# Editing an antibody against ribosomal protein bS20

The target is bacterial small ribosomal subunit protein bS20.

Target sequence: MPHNKSCKKRVKTNEVRRQRNAARGSRMRHTLRDSRTMVQGATEALGDEQLGQVQLTAALLDRMHSKGLIHRNKAARLKSRLVRQAAAAGKN

Starting antibody Fv, numbered sequentially along each chain: VH: EVQLQQSGAELVKPGASVKLSCTASGFSTSYYLFHWVKQRPEKGLEWIGRILLDAGIIKYDPKFQDKATITADTSSNTAYLQLSSLTSEDTAVYYCAGRKGVSSAYWGQGTTLTVSS VL: DIQMTQSPASLSASVGETVTITCRASGNVNNYLAWYQQKQGKSPQLLVYNANKLADGVPSRFSGSGSGTQYSLKINSLQPEDFGSYYCQHYSGATNTFGGGTKLEIK

Modelled complex:
């Protein structure tokens, strides 16, 4: 148990940070899932609105990396997979 | 703030090729959807094609598919429009436009291409 | 391929008048339609996107409406700076297409 003011403050601050990071991770996973579902469900080449969603997802992955919440390699891999799927949309 | 800077005016002979450029600045971290647009006074605005920068996802209007080649250099945030087998019909102002989704559009200043013997 | 038919091709009006420009698409564009303004010698500027949403900084005297294959741009109480050319553009599906344009001139 914390025995002084400094310890109690650090425990509270760490919990707030932990909660914030969990929310950010959940938002990332939801956004990425929505974009993958959109791309995988496409029957034709993507239009501007759908490409806009790909742009937003890529930007989110870049922000998650810049905040230190995912590793550089994970951000790159997730973007690369999404982009390859987007490029292949609508091909038989 | 995104700004698009296009290359300078070109005067070329019929039958030649030309490569126009469009460089984005004020870019943070987003893939950008770049469009190329042709304008002659009698025809208004004509969409040539687009590229999703970094991704290399390209689409052309069918009537430009044998005339235009869109490429990019992602390291310099530059899109290119190459026009081949130039004729007087290719004399026009060429714009690049960048989109962040569909709610924003940023336009370059235009590049005047004159095809003359 | 979806073609855009824009009308009228030219229009004369006075400051203070209200005008309407229309675009008809050869197929349903599902409100994926933009309106652009271009002043002589300048690059186009976005006015309306997704049929009825104003772009940032566009005065509220501009409004877009329509659905399916029929779309309109309305300009209430024309100002001197509103004269120029107007274009619709669809971005439904794989390609984009501009309408033929409307030149709005001072009467």

All structures and outcomes here are computed predictions, not laboratory measurements.

## Trial 1

Q: The starting design is the first reference. What happens with alanine in place of heavy-chain Leu53, which has no steady contact, and phenylalanine in place of heavy-chain Arg99, whose backbone hydrogen-bonds to target Gln55?

A: The modelled interaction gets stronger, and both edits enter the reference. Phe99 keeps the bond and Ala53 makes no contact. Heavy-chain Ile57 gains target Leu51, while heavy-chain Leu52 loosens from Gln55. These contacts leave the gain unexplained.

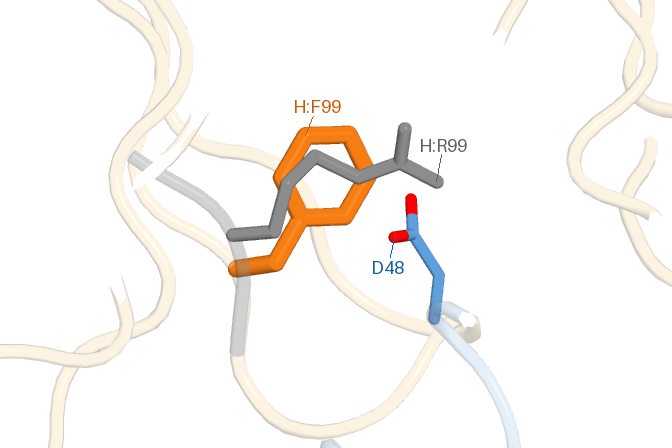
Phenylalanine in place of heavy-chain Arg99, with the old side chain gray, the new orange and target Asp48 blue. Dashes in these pictures mark polar contacts in a single prediction; some don't hold up in repeat predictions, and the text doesn't count them.

## Trial 2

Q: Heavy-chain Tyr31 rests against target Gln55, Ala58 and Val83, while heavy-chain Leu52 grazes target Leu51, Val54 and Gln55. What about lysine in place of Tyr31 and phenylalanine in place of Leu52?

A: The predicted effect is neutral, so the reference stands. Phe52 presses against Gln55. Lys31 forms a salt bridge with target Asp62 but loses the ring's packing and approaches positively charged target Lys79. Gains and losses may cancel.

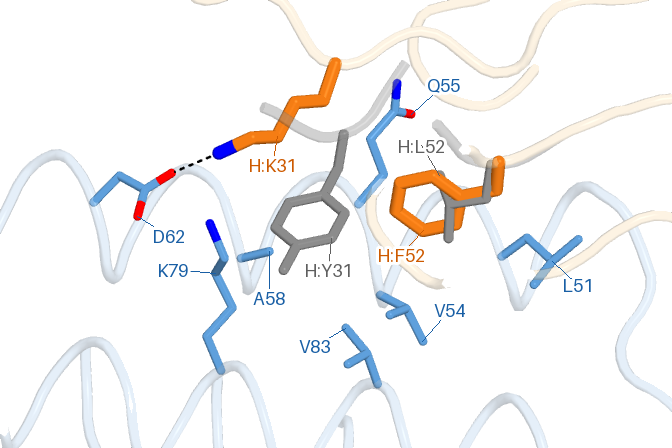
Heavy-chain Lys31 and Phe52, with target Gln55, Asp62 and Lys79.

## Trial 3

Q: Heavy-chain Ile57 contacts target Leu51, Ala86 and Ala87, and the backbone of heavy-chain Gly101 hydrogen-bonds to target Gln55. What follows from phenylalanine in place of Ile57 and glutamine in place of Gly101?

A: The modelled interaction gets much weaker. Phe57 keeps the same partners, while Gln101 meets target Leu56 and loses the bond, which may depend on glycine's flexibility.

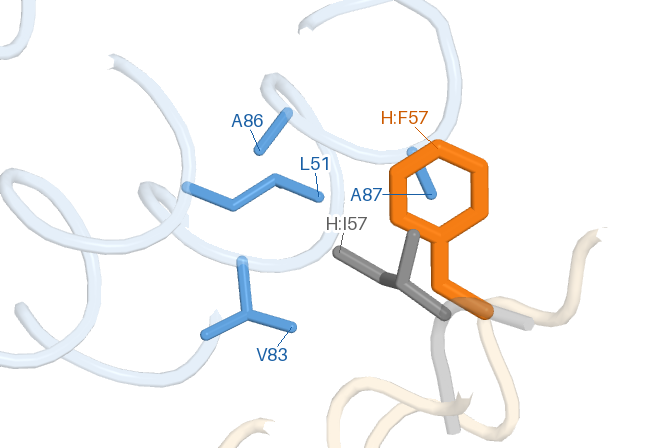
Phenylalanine at heavy-chain 57, with target Leu51, Ala86 and Ala87.

## Trial 4

Q: What if the heavy chain takes serine in place of Tyr31, glutamate in place of Ile57 and glutamine in place of Lys100? The first two old residues cover largely nonpolar surface; Lys100 skims target Gln55.

A: The predicted effect is strongly negative. No reliable pose emerges, so lost hydrophobic packing is only a possible explanation.

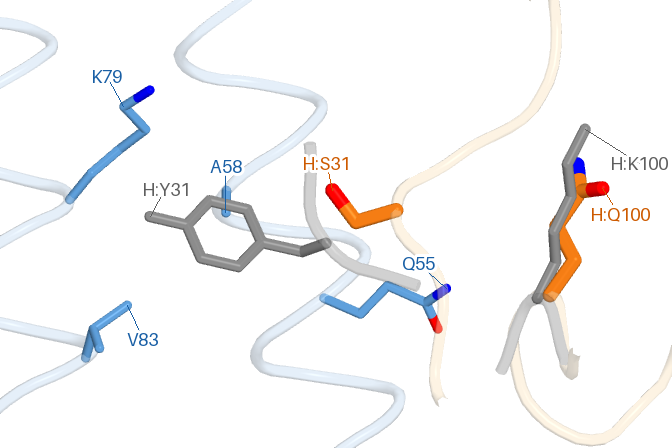
Heavy-chain Ser31 and Gln100 laid onto the earlier pose, with target Gln55, Ala58 and Val83.

## Trial 5

Q: Heavy-chain Ala55 touches target Val83; light-chain Tyr91 lies against target Asp48, and light-chain Asn96 hydrogen-bonds to it. How do methionine in place of Ala55, asparagine in place of Tyr91 and aspartate in place of Asn96 fare?

A: A much weaker modelled interaction results. Met55 adds target Val54 and Asn91 still touches Asp48, but Asp96 puts like charges together, and heavy-chain Val102 leaves Asp48. Combined disruption around that aspartate may be responsible.

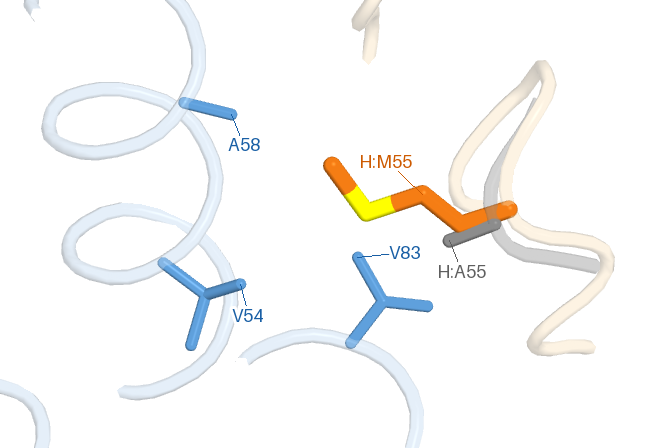
Methionine at heavy-chain 55, with target Val54, Ala58 and Val83.

## Trial 6

Q: What about isoleucine in place of heavy-chain Ala55, beside target Val83, and tyrosine in place of heavy-chain Ile57, against target Leu51, Ala86 and Ala87?

A: The predicted effect is negative. Both keep their partners, and Tyr57 hydrogen-bonds to target Leu46's backbone as heavy-chain Arg50 loses its bond there. The added bulk may fit poorly.

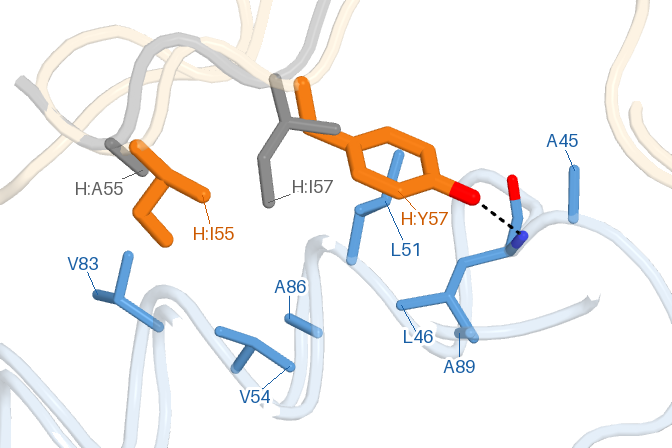
Heavy-chain Ile55 and Tyr57, with target Leu46, Leu51 and Val83.

## Trial 7

Q: Heavy-chain Tyr31 contacts target Gln55, Ala58 and Val83; light-chain Asn96 bonds to target Asp48. What happens with phenylalanine in place of Tyr31 and aspartate in place of Asn96?

A: The modelled interaction stays about the same. Phe31 merely brushes Gln55, and Asp96 faces a like charge. The contacts do not explain this tolerance.

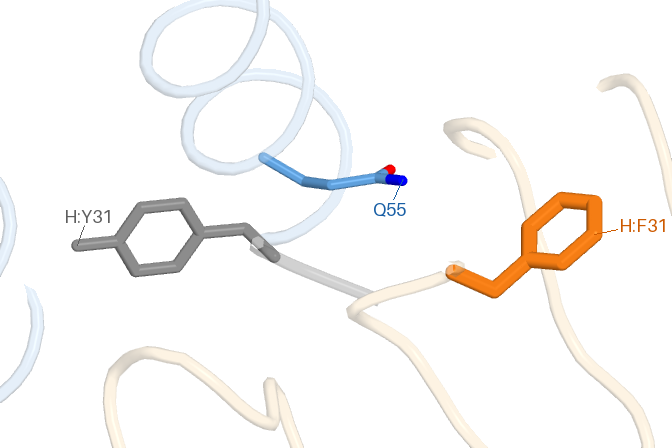
Phenylalanine at heavy-chain 31 with target Gln55, the old binder laid onto the new pose.

## Trial 8

Q: On the heavy chain, Leu33 contacts target Asp48 and Leu51, while Leu52 and Lys100 only graze the target. What of isoleucine in place of Leu33, phenylalanine in place of Leu52 and isoleucine in place of Lys100?

A: The predicted effect is positive, and all three edits join the reference. Ile33 and Phe52 both settle against target Leu51 and Gln55, with Phe52 also covering target Val54. Ile100 remains peripheral, and heavy-chain Tyr31 gains a hydrogen bond to target Lys79. Fuller packing along the helix plausibly helps, though no edit is isolated.

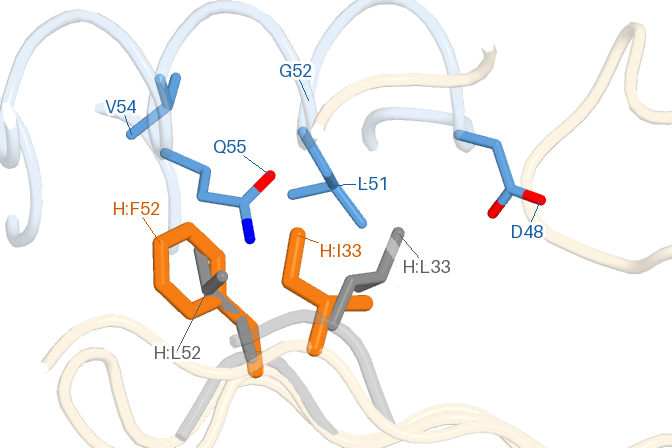
Heavy-chain Ile33 and Phe52, with target Leu51, Val54 and Gln55.

## Trial 9

Q: What follows from glycine in place of heavy-chain Ile33, against target Leu51 and Gln55, and arginine in place of light-chain Tyr32, against target Glu49?

A: The modelled interaction gets far weaker. Gly33 has no steady contact, Arg32 hardly reaches Glu49 despite their opposite charges, and heavy-chain Arg50 loses packing on target Asp48 and Leu51. Glycine may leave a central cavity.

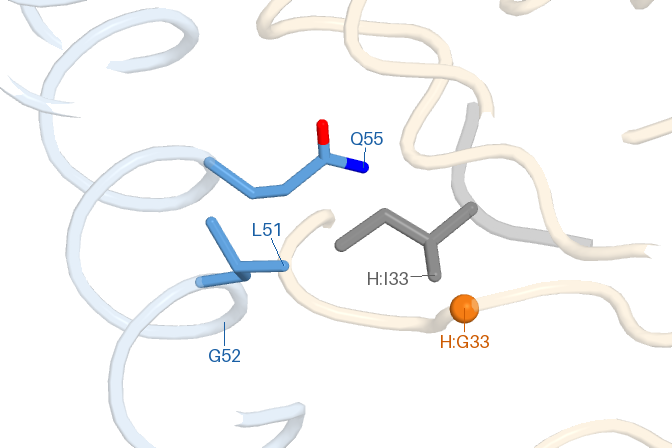
Glycine at heavy-chain 33, with target Leu51, Gly52 and Gln55.

## Trial 10

Q: Light-chain Tyr32 touches target Glu49, and light-chain Lys53 has no steady partner. What about leucine in place of Tyr32 and asparagine in place of Lys53?

A: The predicted effect is neutral. Leu32 retains the contact and Asn53 makes none, suggesting that a ring is unnecessary beside Glu49.

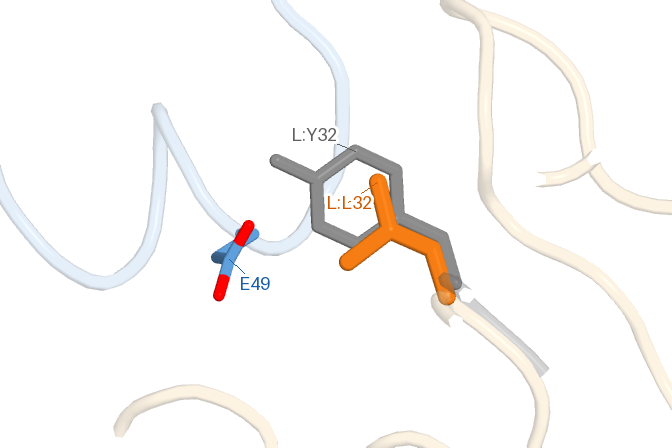
Leucine at light-chain 32, with target Glu49.

## Trial 11

Q: Heavy-chain Arg50 salt-bridges target Asp48, heavy-chain Ala55 touches target Val83, and heavy-chain Phe99 bonds to target Gln55. How do valine in place of Arg50, tryptophan in place of Ala55 and asparagine in place of Phe99 fare?

A: The predicted effect is strongly negative, and the antibody sits differently. Val50 grazes Gln55, Trp55 meets target Val83 and Ala87, and Asn99 trades its bond for contact with target Ala59. Losing the salt bridge probably contributes.

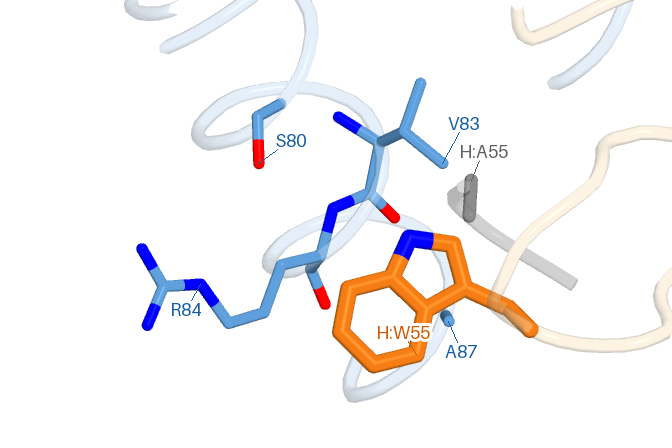
Tryptophan at heavy-chain 55 with target Val83 and Ala87, the old binder laid onto the new pose.

## Trial 12

Q: What happens with glutamine in place of heavy-chain Ser30, which skims target Asp62, and leucine in place of heavy-chain Phe52, which covers target Leu51, Val54 and Gln55?

A: The modelled interaction gets weaker. Gln30 finds no steady partner and Leu52 gives up Val54, so the ring may fill this space better.

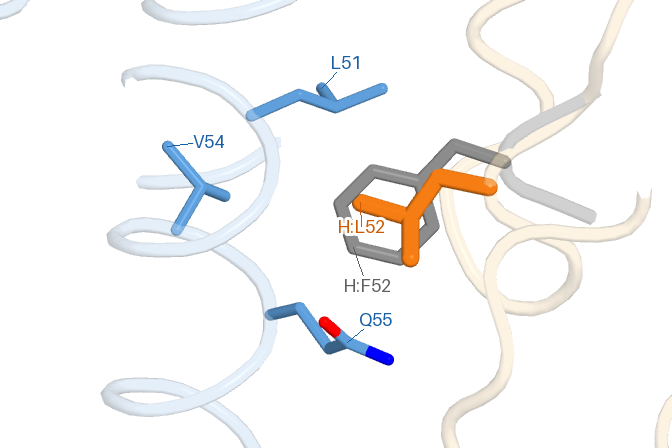
Leucine at heavy-chain 52, with target Leu51, Val54 and Gln55.

## Trial 13

Q: Neither heavy-chain Tyr32 nor light-chain Asn30 steadily touches the target. What of leucine in place of Tyr32 and glycine in place of Asn30?

A: The modelled interaction is essentially unchanged. Leu32 brushes target Gln55 and Gly30 stays clear. A new salt bridge from heavy-chain Asp54 to target Lys79 may offset heavy-chain Phe52 leaving target Leu51.

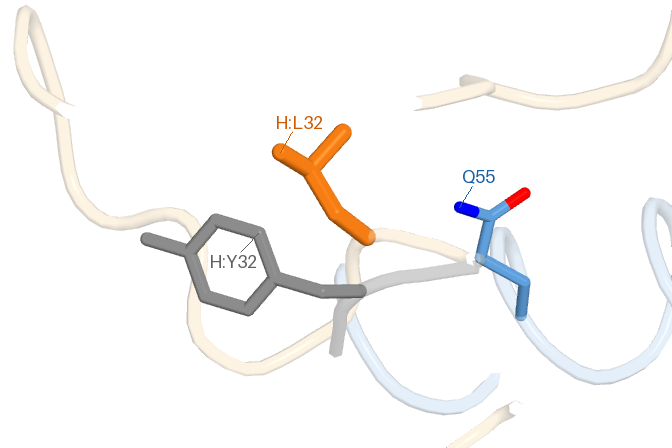
Leucine at heavy-chain 32, with target Gln55.

## Trial 14

Q: Heavy-chain Ile57 contacts target Leu51, Ala86 and Ala87; light-chain Gly93 grazes target Gly47 and Asp48. What about phenylalanine in place of Ile57 and glutamine in place of Gly93?

A: The predicted effect is negative. Phe57 adds target Val83 and Gln93 skims Gly47, while heavy-chain Arg50 loses packing on Asp48. A ring at 57 may crowd its neighbours, though it is never tested alone.

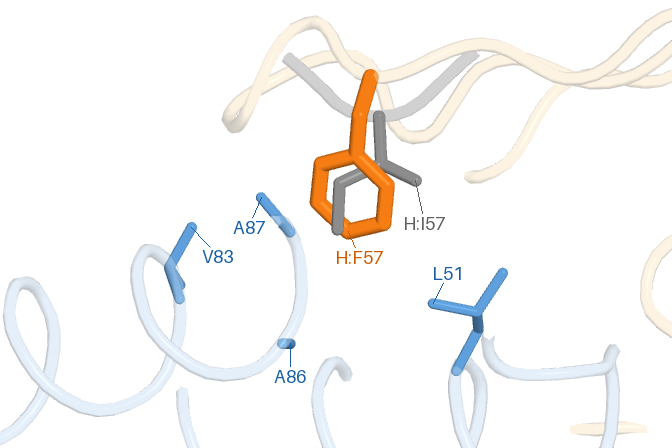
Phenylalanine at heavy-chain 57, with target Leu51, Val83, Ala86 and Ala87.

## Trial 15

Q: On the heavy chain, Arg50 pairs with target Asp48, Ile100 grazes target Gln55 and Leu56, and Gly101 bonds to Gln55. What follows from methionine in place of Arg50, leucine in place of Ile100 and asparagine in place of Gly101?

A: The modelled interaction gets much weaker, and the pose shifts. Met50 and Leu100 make only faint contact, and Asn101 rests on Leu56. The lost salt bridge and backbone bond are likely causes.

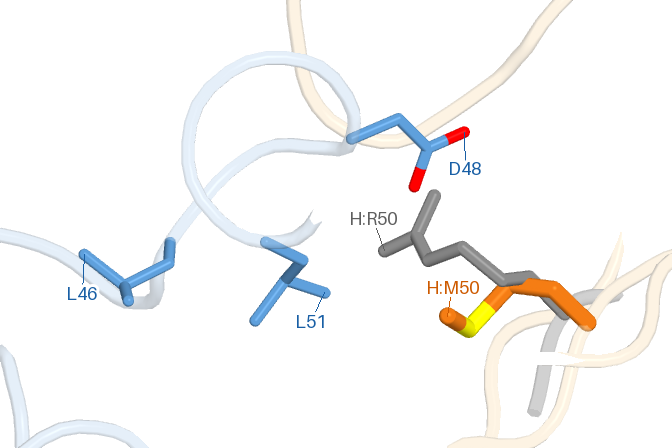
Methionine at heavy-chain 50, with target Leu46, Asp48 and Leu51.

## Trial 16

Q: What happens with leucine in place of heavy-chain Tyr32, which lacks steady contact, and leucine in place of heavy-chain Asp54, which skims target Val83?

A: The modelled interaction gets stronger, and the reference takes both edits. Leu32 brushes target Gln55, while Leu54 nestles against Val83. Since Leu32 also appears in neutral trial 13, the likelier cause is a nonpolar side chain replacing a charge beside valine.

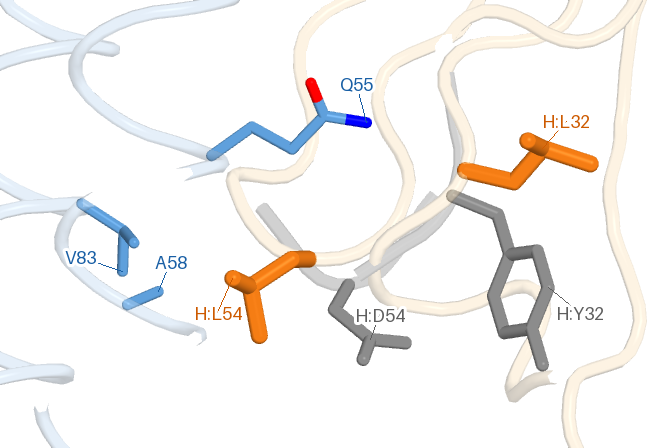
Leucines at heavy-chain 32 and 54, with target Gln55, Ala58 and Val83.

## Trial 17

Q: Light-chain Tyr32 touches target Glu49, and light-chain Ser92 has no steady partner. What about leucine in place of Tyr32 and tyrosine in place of Ser92?

A: The predicted effect is neutral, probably because Leu32 preserves the contact and Tyr92 adds none.

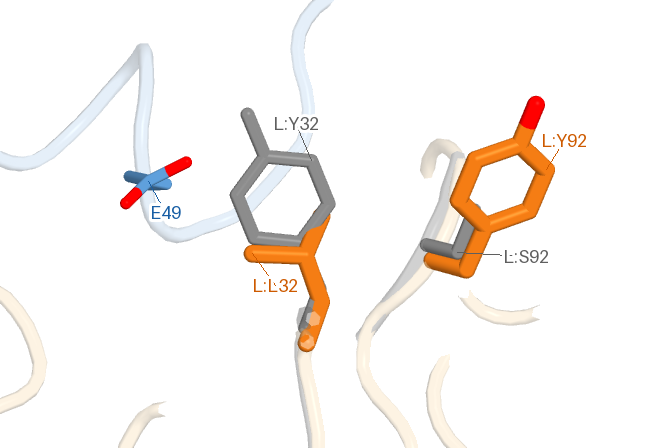
Light-chain Leu32 and Tyr92, with target Glu49.

## What the predictions favor

The best design comes from trial 16, with a modelled interaction far stronger than at the start. It carries heavy-chain Leu32, Ile33, Phe52, Ala53, Leu54, Phe99 and Ile100.

Final sequence: VH: EVQLQQSGAELVKPGASVKLSCTASGFSTSYLIFHWVKQRPEKGLEWIGRIFALAGIIKYDPKFQDKATITADTSSNTAYLQLSSLTSEDTAVYYCAGFIGVSSAYWGQGTTLTVSS VL: DIQMTQSPASLSASVGETVTITCRASGNVNNYLAWYQQKQGKSPQLLVYNANKLADGVPSRFSGSGSGTQYSLKINSLQPEDFGSYYCQHYSGATNTFGGGTKLEIK

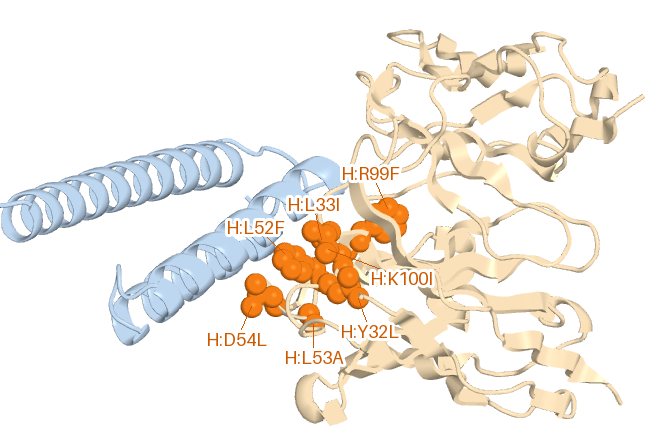
The final complex, with the target pale blue, the binder pale orange and changed side chains as orange spheres.

The predictions favor fitted nonpolar packing on the target's helices: heavy-chain Ile33 and Phe52 around target Leu51 and Gln55, heavy-chain Leu54 and small Ala55 at target Val83, and heavy-chain Ile57 at target Ala86 and Ala87.

They also favor keeping the polar anchors: positively charged heavy-chain Arg50 opposite target Asp48, and backbone bonds from heavy-chain 99 and Gly101 to target Gln55. Heavy-chain 31 and light-chain 32 tolerate some substitutions.

Changes to avoid, though seen only in combinations, are on the heavy chain: replacing Arg50 or Gly101, removing the side chain at 33, enlarging Ala55, and putting a ring or negative charge at 57.